# Mutating a minibinder against a DUF4426 protein

A tryptophan lay on a strand of the target, sharing the binding site with a second tryptophan, several tyrosines and a scattering of charged side chains. The target was a DUF4426 domain-containing protein from Mucilaginibacter, and its partner was a helical minibinder of 70 residues.

Target sequence: MKTIRIILLLSLSTLSLHAQKLKITALDASIQRLYDERAPYTLGKIMTIEVFDNSASMTIGTDKPMFLKKSSDNTYTNISKNESGTETYTYTLKLHTSLAVLTSAEFTWNVQENKGAYRTAYWKLTAKRF

Starting binder: MNREAEEIAFAILAGGAQAQTDEEVREVAERIRRELRAEGVSEREINRILGELFRFFRPSFYRKYLKALE

Predicted complex (target, then binder):
């Protein structure tokens, strides 16, 4: 009994270490005239997500992974700046699960220029299990 | 208006959202240039598209490297 419970627990831990793949189904962006609701080259790309204890990684297609720190339940955040520190980039990954299975995610990129203290741009991707 | 070219450029810009250094952002911009040249887009139109997108998403890089090309 204890051995079976340990094996099951280890199996669940192993499953949580597997990269999970979602398909990007929607885009919302502050520059609407360039994205007339949908960007065909972004829609249908695969969002790959790995979740760890206090962090997550997110990759779009074959691009470099982004690493985000857990900021609350199912929410991971990366706050970074450009080299000169004049721009702040806020990245947010929100995960939605059902029965411990990742069913969808939302990824937001917000750009703020420090001199103006205002957002200059954003975009948001929605991805769903396929 | 070259909507397809703008959509290609925005998809590449969004895929490079993690770029932080000027060199990394330049690599994103150069990937956009390569893809748009392959689609037959003129250099003038490429510079306009880069300027429009980077003015909002990478304003410091735009002012430093792209504004003068418009």
């Amino acid at each position: 009994m204890k051995t079976i419970r340990i094996i099951l627990l280890l199996s669940l831990s192993t499953l949580s270490l597997h990269a999970q793949k979602l398909k990007i189904t929607a885009l919302d962006a502050s520059i609407q005239r360039l994205y007339d609701e949908r960007a065909p080259y972004t829609l249908g790309k695969i969002m790959t997500i790995e979740v760890f204890d206090n962090s997550a990684s997110m990759t779009i297609g074959t691009d470099k992974p982004m690493f985000l720190k857990k900021s609350s339940d199912n929410t991971y955040t990366n706050i970074s700046k450009n080299e000169s520190g004049t721009e702040t980039y806020t990245y947010t990954l929100k995960l939605h699960t059902s029965l411990a299975v990742l069913t969808s995610a939302e990824f937001t990129w917000n750009v703020q220029e420090n001199k103006g203290a205002y957002r200059t741009a954003y975009w948001k991707l929605t991805a769903k299990r396929f | 208006m070259n909507r397809e070219a703008e959509e290609i450029a925005f998809a590449i810009l969004a895929g490079g959202a993690q770029a932080q250094t000027d060199e990394e952002v330049r690599e994103v911009a150069e990937r956009i240039r390569r893809e748009l040249r392959a689609e037959g887009v003129s250099e003038r139109e490429i510079n306009r598209i880069l300027g429009e997108l980077f003015r909002f998403f990478r304003p410091s890089f735009y002012r430093k490297y792209l504004k003068a090309l418009e």

All structures and binding changes described here were computed, not measured.

In the starting complex, that tryptophan, the target's Trp109, touched the binder's Ala17, Phe57 and Arg58. The binder's first helix lay against the target's Tyr41 and Trp123, and its fourth helix met the target's Glu87 and Glu113. Each round tested one mutation on the baseline, meaning the best design so far.

Round 1. E4T replaced Glu4, in the binder's first helix, which had no steady contact with the target. The binder with E4T was predicted to be a hit comparable to the baseline. Thr4 found no lasting partner either, although the binder's Leu13 gained contact with the target's Trp123. The side chain probably contributed little in either form, and the mutation was not kept.

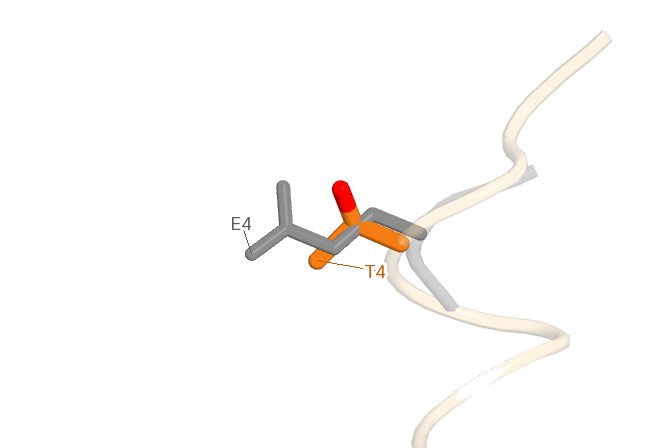
E4T, with the old binder laid onto the new pose, the old side chain gray and the new one orange; target residues are blue in close-ups, but none is near enough to appear here. Here and below, any dashes link polar atoms that lie close in one sampled model; the discussion ignores those that don't recur across predictions.

Round 2. R58P replaced the binder's loop residue Arg58, which hydrogen-bonded to the target's Tyr89 and rested on its Trp109. For this variant, predicted affinity declined sharply. The binder could not be placed reliably, so no new contacts could be read. Proline restricts the backbone and cannot donate a hydrogen bond, and either property may have disturbed the loop. Arg58 stayed.

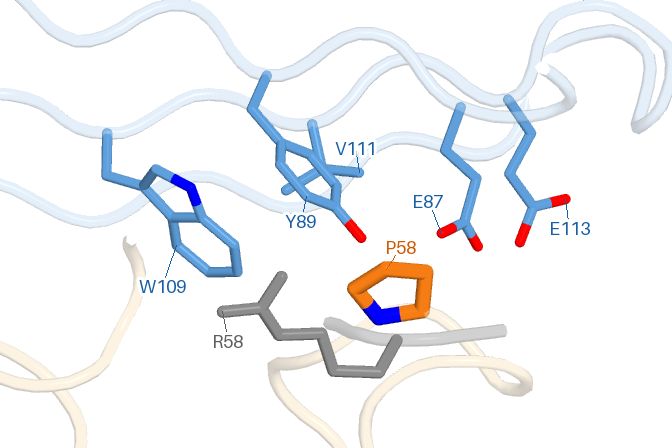
R58P beside the target's Glu87, Tyr89 and Trp109.

Round 3. F56K put lysine in place of Phe56, which lay in the binder's third helix against the target's Ile31. In the prediction, the sequence containing F56K bound the target more tightly. Lys56 only grazed the target's Val111 and Ala121. Elsewhere, the binder's Ala17 reached the target's Trp123, while the binder's Arg58 left the target's Trp109. These contacts did not clearly explain the gain, though lysine may suit a partly exposed position better than an aromatic ring does. F56K joined the baseline.

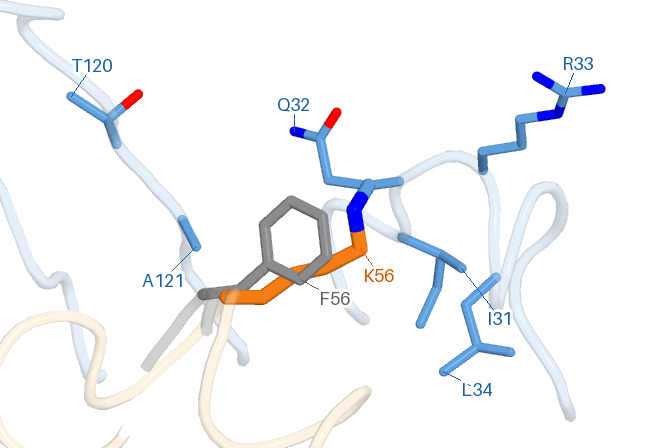
F56K near the target's Ile31, Arg33 and Ala121.

Round 4. R58F exchanged the binder's Arg58, still hydrogen-bonded to the target's Tyr89, for phenylalanine. The model suggested that R58F left affinity lower than before. Phe58 leaned on the target's Trp109, and the bond to Tyr89 was gone. The binder gained backbone hydrogen bonds to the target's Lys45 and Thr120 but lost one to its Glu83. In this baseline, the new contacts apparently did not repay the losses, and the mutation was dropped.

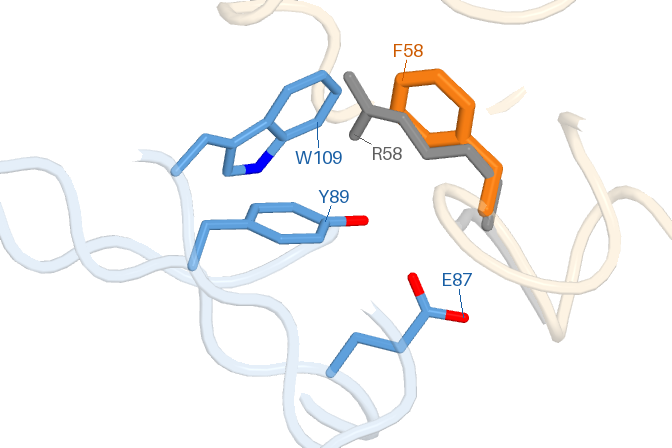
R58F with the target's Glu87, Tyr89 and Trp109.

Round 5. A17M lengthened Ala17, in the loop after the binder's first helix. The alanine touched the target's Trp109 and Trp123 and made a backbone hydrogen bond to its Tyr91. The binder with A17M was predicted to be a far stronger hit than the baseline. Met17 kept that bond and nestled among the target's Met66, Tyr91, Phe107, Trp109 and Trp123. Its flexible, nonpolar chain probably filled a largely aromatic pocket that a methyl group could not, outweighing a few contacts lost elsewhere. The baseline now carried F56K and A17M.

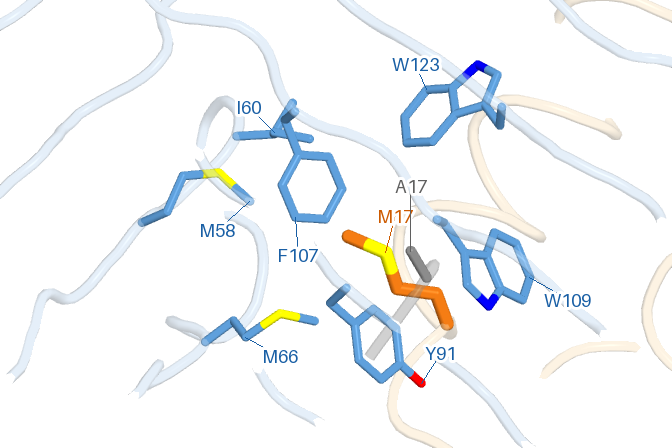
A17M among the target's Met66, Tyr91, Phe107, Trp109 and Trp123.

Round 6. F57L shrank Phe57, in the binder's third helix, whose ring touched the target's Ile31, Trp109, Ala121, Tyr122 and Trp123. For the F57L variant, computed affinity declined. Leu57 retained only the tryptophans, and the binder's Met17 lost the target's Trp123. Leucine probably covered this broad patch less well than a flat ring, and new contacts from the binder's Arg3 did not compensate. Phe57 was retained.

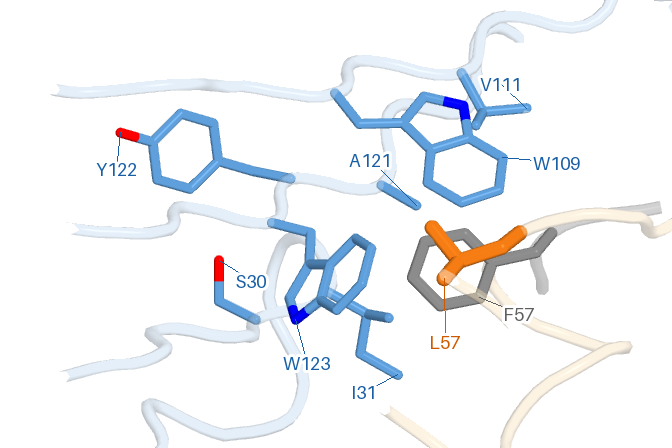
F57L against the target's Ile31, Trp109, Ala121, Tyr122 and Trp123.

Round 7. R58F was tested again, now in a binder containing Met17, where Arg58 still hydrogen-bonded to the target's Tyr89. This sequence was modelled as binding with about unchanged tightness. Phe58 settled against Tyr89 this time, and the binder's Ala11 met the target's Tyr41, while the binder's Asp22 parted from the target's Glu83. Contact between the rings may have substituted for the hydrogen bond, which would explain how one mutation could fare differently in two backgrounds. The baseline stood.

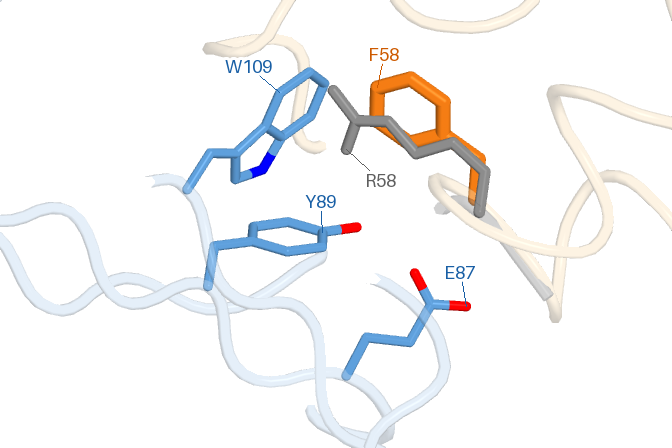
R58F alongside the target's Glu87, Tyr89 and Trp109.

Round 8. D22E extended Asp22, in the binder's second helix, which made a backbone hydrogen bond to the target's Glu83 while holding a like charge near it. The model suggested that D22E left affinity about where it was. Glu22 kept the bond without the close approach of charges, and the binder's Ser60 gained hydrogen bonds to the target's Thr86 and Glu87. Such polar changes may count for little where water competes for the same groups. The mutation was set aside.

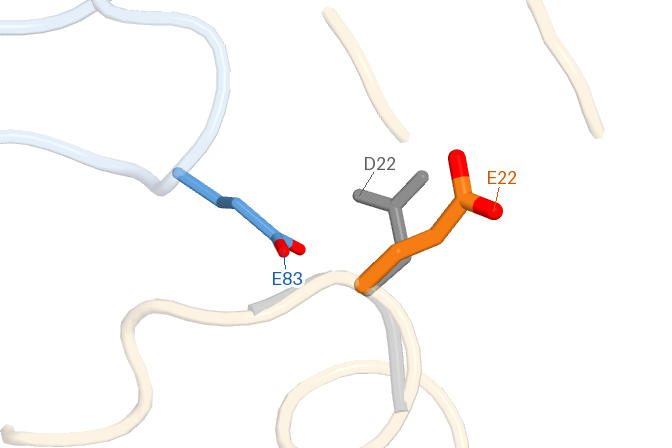
D22E next to the target's Glu83.

Round 9. D22N removed the charge from the same binder aspartate, beside the target's Glu83. The binder with D22N emerged from the calculation as a hit comparable to the baseline. Asn22 preserved the backbone bond, although the binder's Thr21 lost touch with Glu83. Together with the previous round, this suggested that repulsion between the two acids cost little. Asp22 remained.

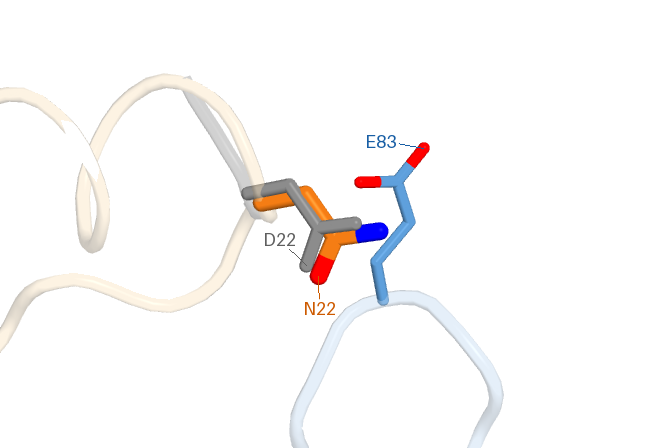
D22N next to the target's Glu83.

Round 10. E6I placed isoleucine in the binder's first helix, where Glu6 had only brushed the target's Leu34. For the E6I variant, predicted affinity held steady. Ile6 rested on the target's Tyr35, and the binder's Phe10 and Leu53 took over from its Lys56 against the target's Ile31. The rearranged packing seemed to bring no net benefit, and E6I was not carried forward.

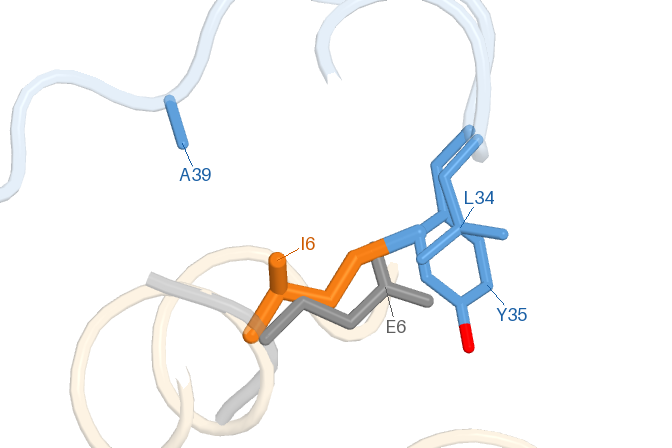
E6I near the target's Leu34, Tyr35 and Ala39.

Round 11. M17Q substituted glutamine for the binder's Met17, which touched the target's Met66, Tyr91, Phe107 and both tryptophans. The sequence containing M17Q was predicted to bind far more loosely. Gln17 kept the backbone bond and contact with the target's Tyr91 and Trp109, but lost its Met66, Phe107 and Trp123. Because glutamine and methionine are similar in length, the likely cause was polarity: an amide is costly to remove from water and place among nonpolar groups. Met17 stayed.

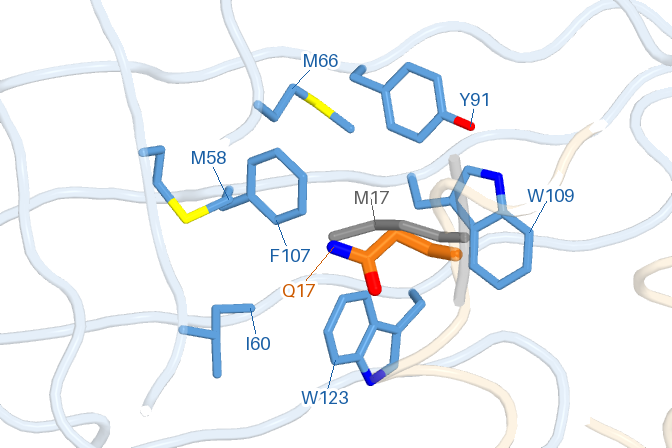
M17Q among the target's Met66, Tyr91, Phe107, Trp109 and Trp123.

Round 12. F57W enlarged the binder's Phe57, which spanned the target's Ile31, Ala121, Tyr122 and both tryptophans. According to the model, F57W left affinity lower than before. Like leucine, Trp57 touched only the tryptophans, and the binder's Ala14 and Met17 both lost the target's Trp123. With a smaller and a larger residue each falling short, the patch appeared to favor phenylalanine's particular shape. The baseline was unchanged.

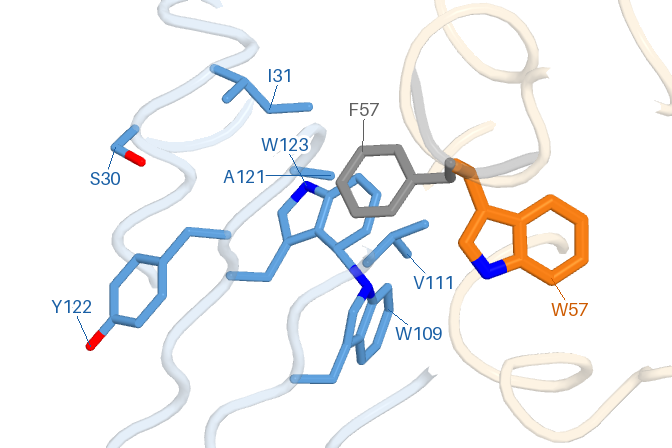
F57W against the target's Ile31, Trp109, Ala121, Tyr122 and Trp123.

Round 13. A14W introduced tryptophan at Ala14, where the binder's first helix touched the target's Trp123. The binder with A14W was computed to be a hit on a par with the baseline. Trp14 kept that contact and also reached the target's Ile60 and Trp109. The cost of accommodating the large ring may have cancelled the added packing, though the contacts did not show this. Ala14 was kept.

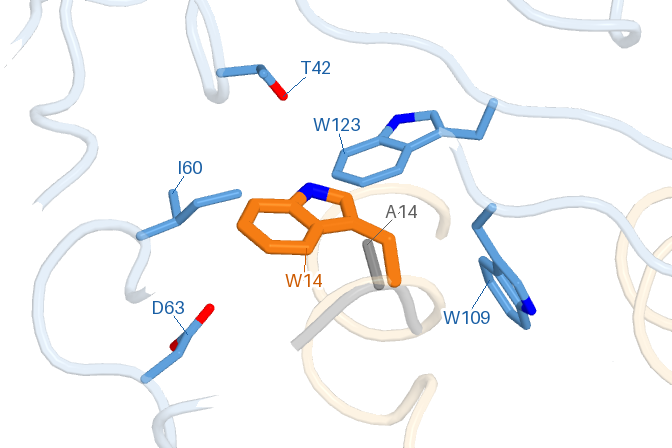
A14W with the target's Ile60, Trp109 and Trp123.

Round 14. F10R replaced Phe10, another residue of the binder's first helix that lay on the target's Trp123. For the F10R variant, modelled affinity fell steeply. The binder shifted on the target, Arg10 met the target's Ile31 instead, and the binder's Met17 lost the target's Met66. The phenylalanine had probably helped to seat the helix in a way that a flexible, charged chain could not. The mutation was discarded.

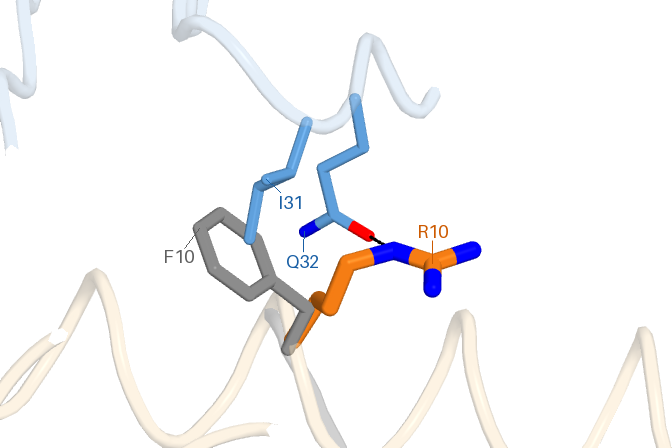
F10R near the target's Ile31 and Gln32, with the old binder laid onto the new pose.

Round 15. L13W enlarged Leu13, which reached from the binder's first helix to the target's Trp109. The sequence containing L13W bound much more loosely in the prediction. Trp13 still touched Trp109, and the binder even gained contacts with the target's Leu27 and Tyr89. The contacts therefore did not explain the loss, although crowding by the larger ring was one possibility. Leu13 remained.

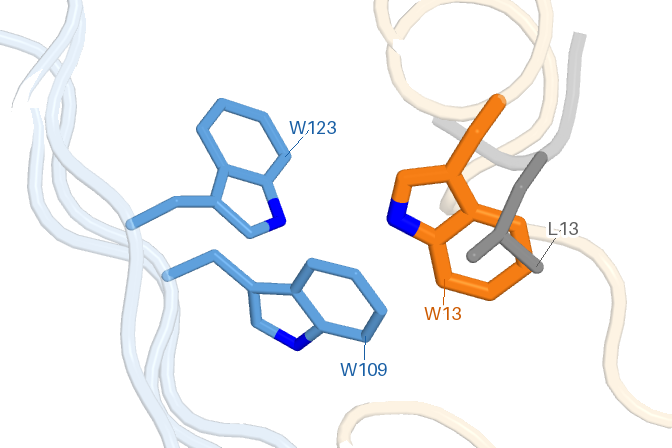
L13W beside the target's Trp109 and Trp123.

Round 16. R58M put methionine in place of the binder's Arg58, the hydrogen-bond partner of the target's Tyr89. The model suggested that R58M left affinity far lower than before. Met58 lay on the target's Trp109 instead, and the binder's Ala11 replaced its Glu7 against the target's Tyr41. Losing Tyr89 may have mattered, since the only tolerated replacement, phenylalanine in round 7, had stayed in contact with it. Arg58 was retained.

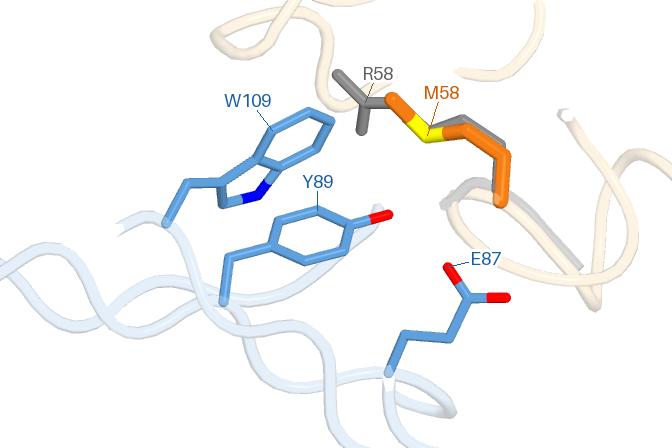
R58M with the target's Glu87, Tyr89 and Trp109.

Round 17. P59Y replaced Pro59, which began the binder's fourth helix and rested against the target's Glu87 and Glu113. The binder with P59Y was predicted to be a far weaker hit than the baseline. Of those two partners, Tyr59 touched only Glu113. Proline is often favorable at the start of a helix, and its compact, rigid ring may have both shaped this turn and fitted against the glutamates. The mutation was not adopted.

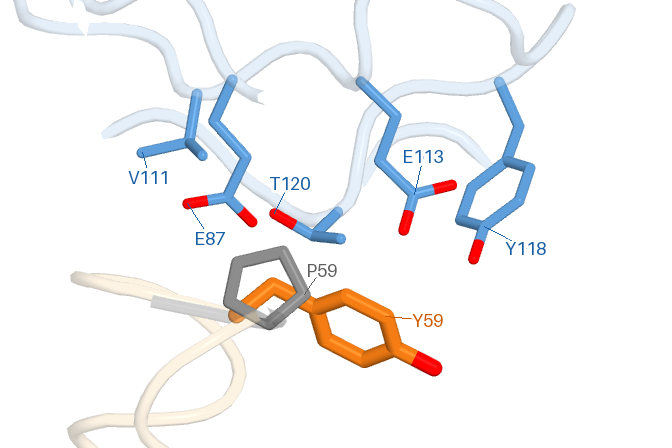
P59Y near the target's Glu87, Val111, Glu113 and Tyr118.

Round 18. Q18I changed the binder's loop residue Gln18, which hydrogen-bonded to the backbone of the target's Lys64 and Pro65 and touched its Met66. For the Q18I variant, predicted affinity declined greatly. Ile18 lay against Lys64 and Met66 but could not make those bonds, and the binder's Met17 lost its packing against the target's Met66 and Tyr91. The glutamine had probably anchored the loop and so positioned its neighbor. Gln18 stayed.

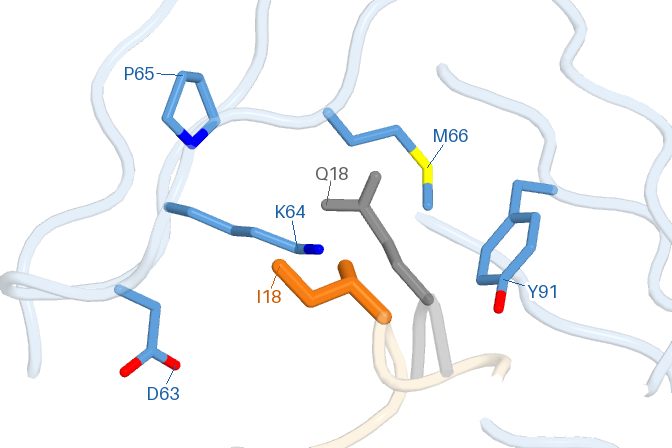
Q18I beside the target's Lys64, Pro65, Met66 and Tyr91.

The best design overall carried F56K and A17M. It was predicted to bind far better than the starting binder, and its interface was modelled with confidence.

Final binder: MNREAEEIAFAILAGGMQAQTDEEVREVAERIRRELRAEGVSEREINRILGELFRKFRPSFYRKYLKALE

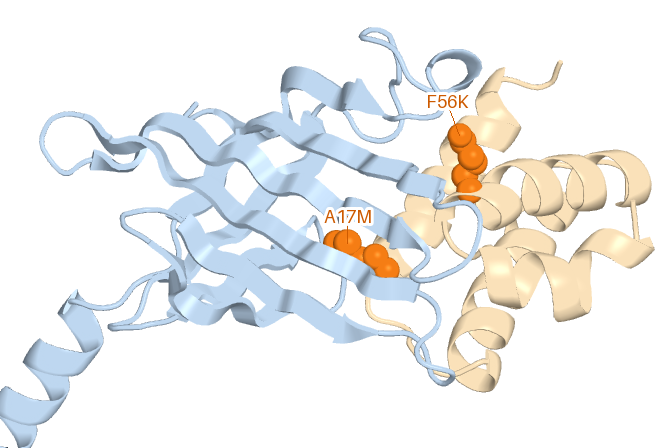
The whole final complex, with the target pale blue, the binder pale orange and the side chains changed by A17M and F56K as orange spheres.

Taken together, the predictions favored a binder that fitted nonpolar side chains closely around the target's Trp109 and Trp123. Binder position 17 did best with a long, flexible, nonpolar residue, methionine far surpassing both small alanine and polar glutamine. Position 57 preferred phenylalanine to leucine or tryptophan. In the binder's first helix, the predictions favored aromatic Phe10 over a charged arginine, and moderately sized Leu13 over a bulky tryptophan. At position 56, by contrast, lysine served better than phenylalanine.

Around this core, the predictions favored three further binder residues: Gln18 to hydrogen-bond with the target's backbone, Arg58 to engage the target's Tyr89, and Pro59 to begin the fourth helix. They argued against isoleucine at 18, proline or methionine at 58 and tyrosine at 59, while phenylalanine at 58 was neutral at best. Binder positions 4, 6, 14 and 22 tolerated the mutations tried but gained nothing from them, even when new contacts appeared.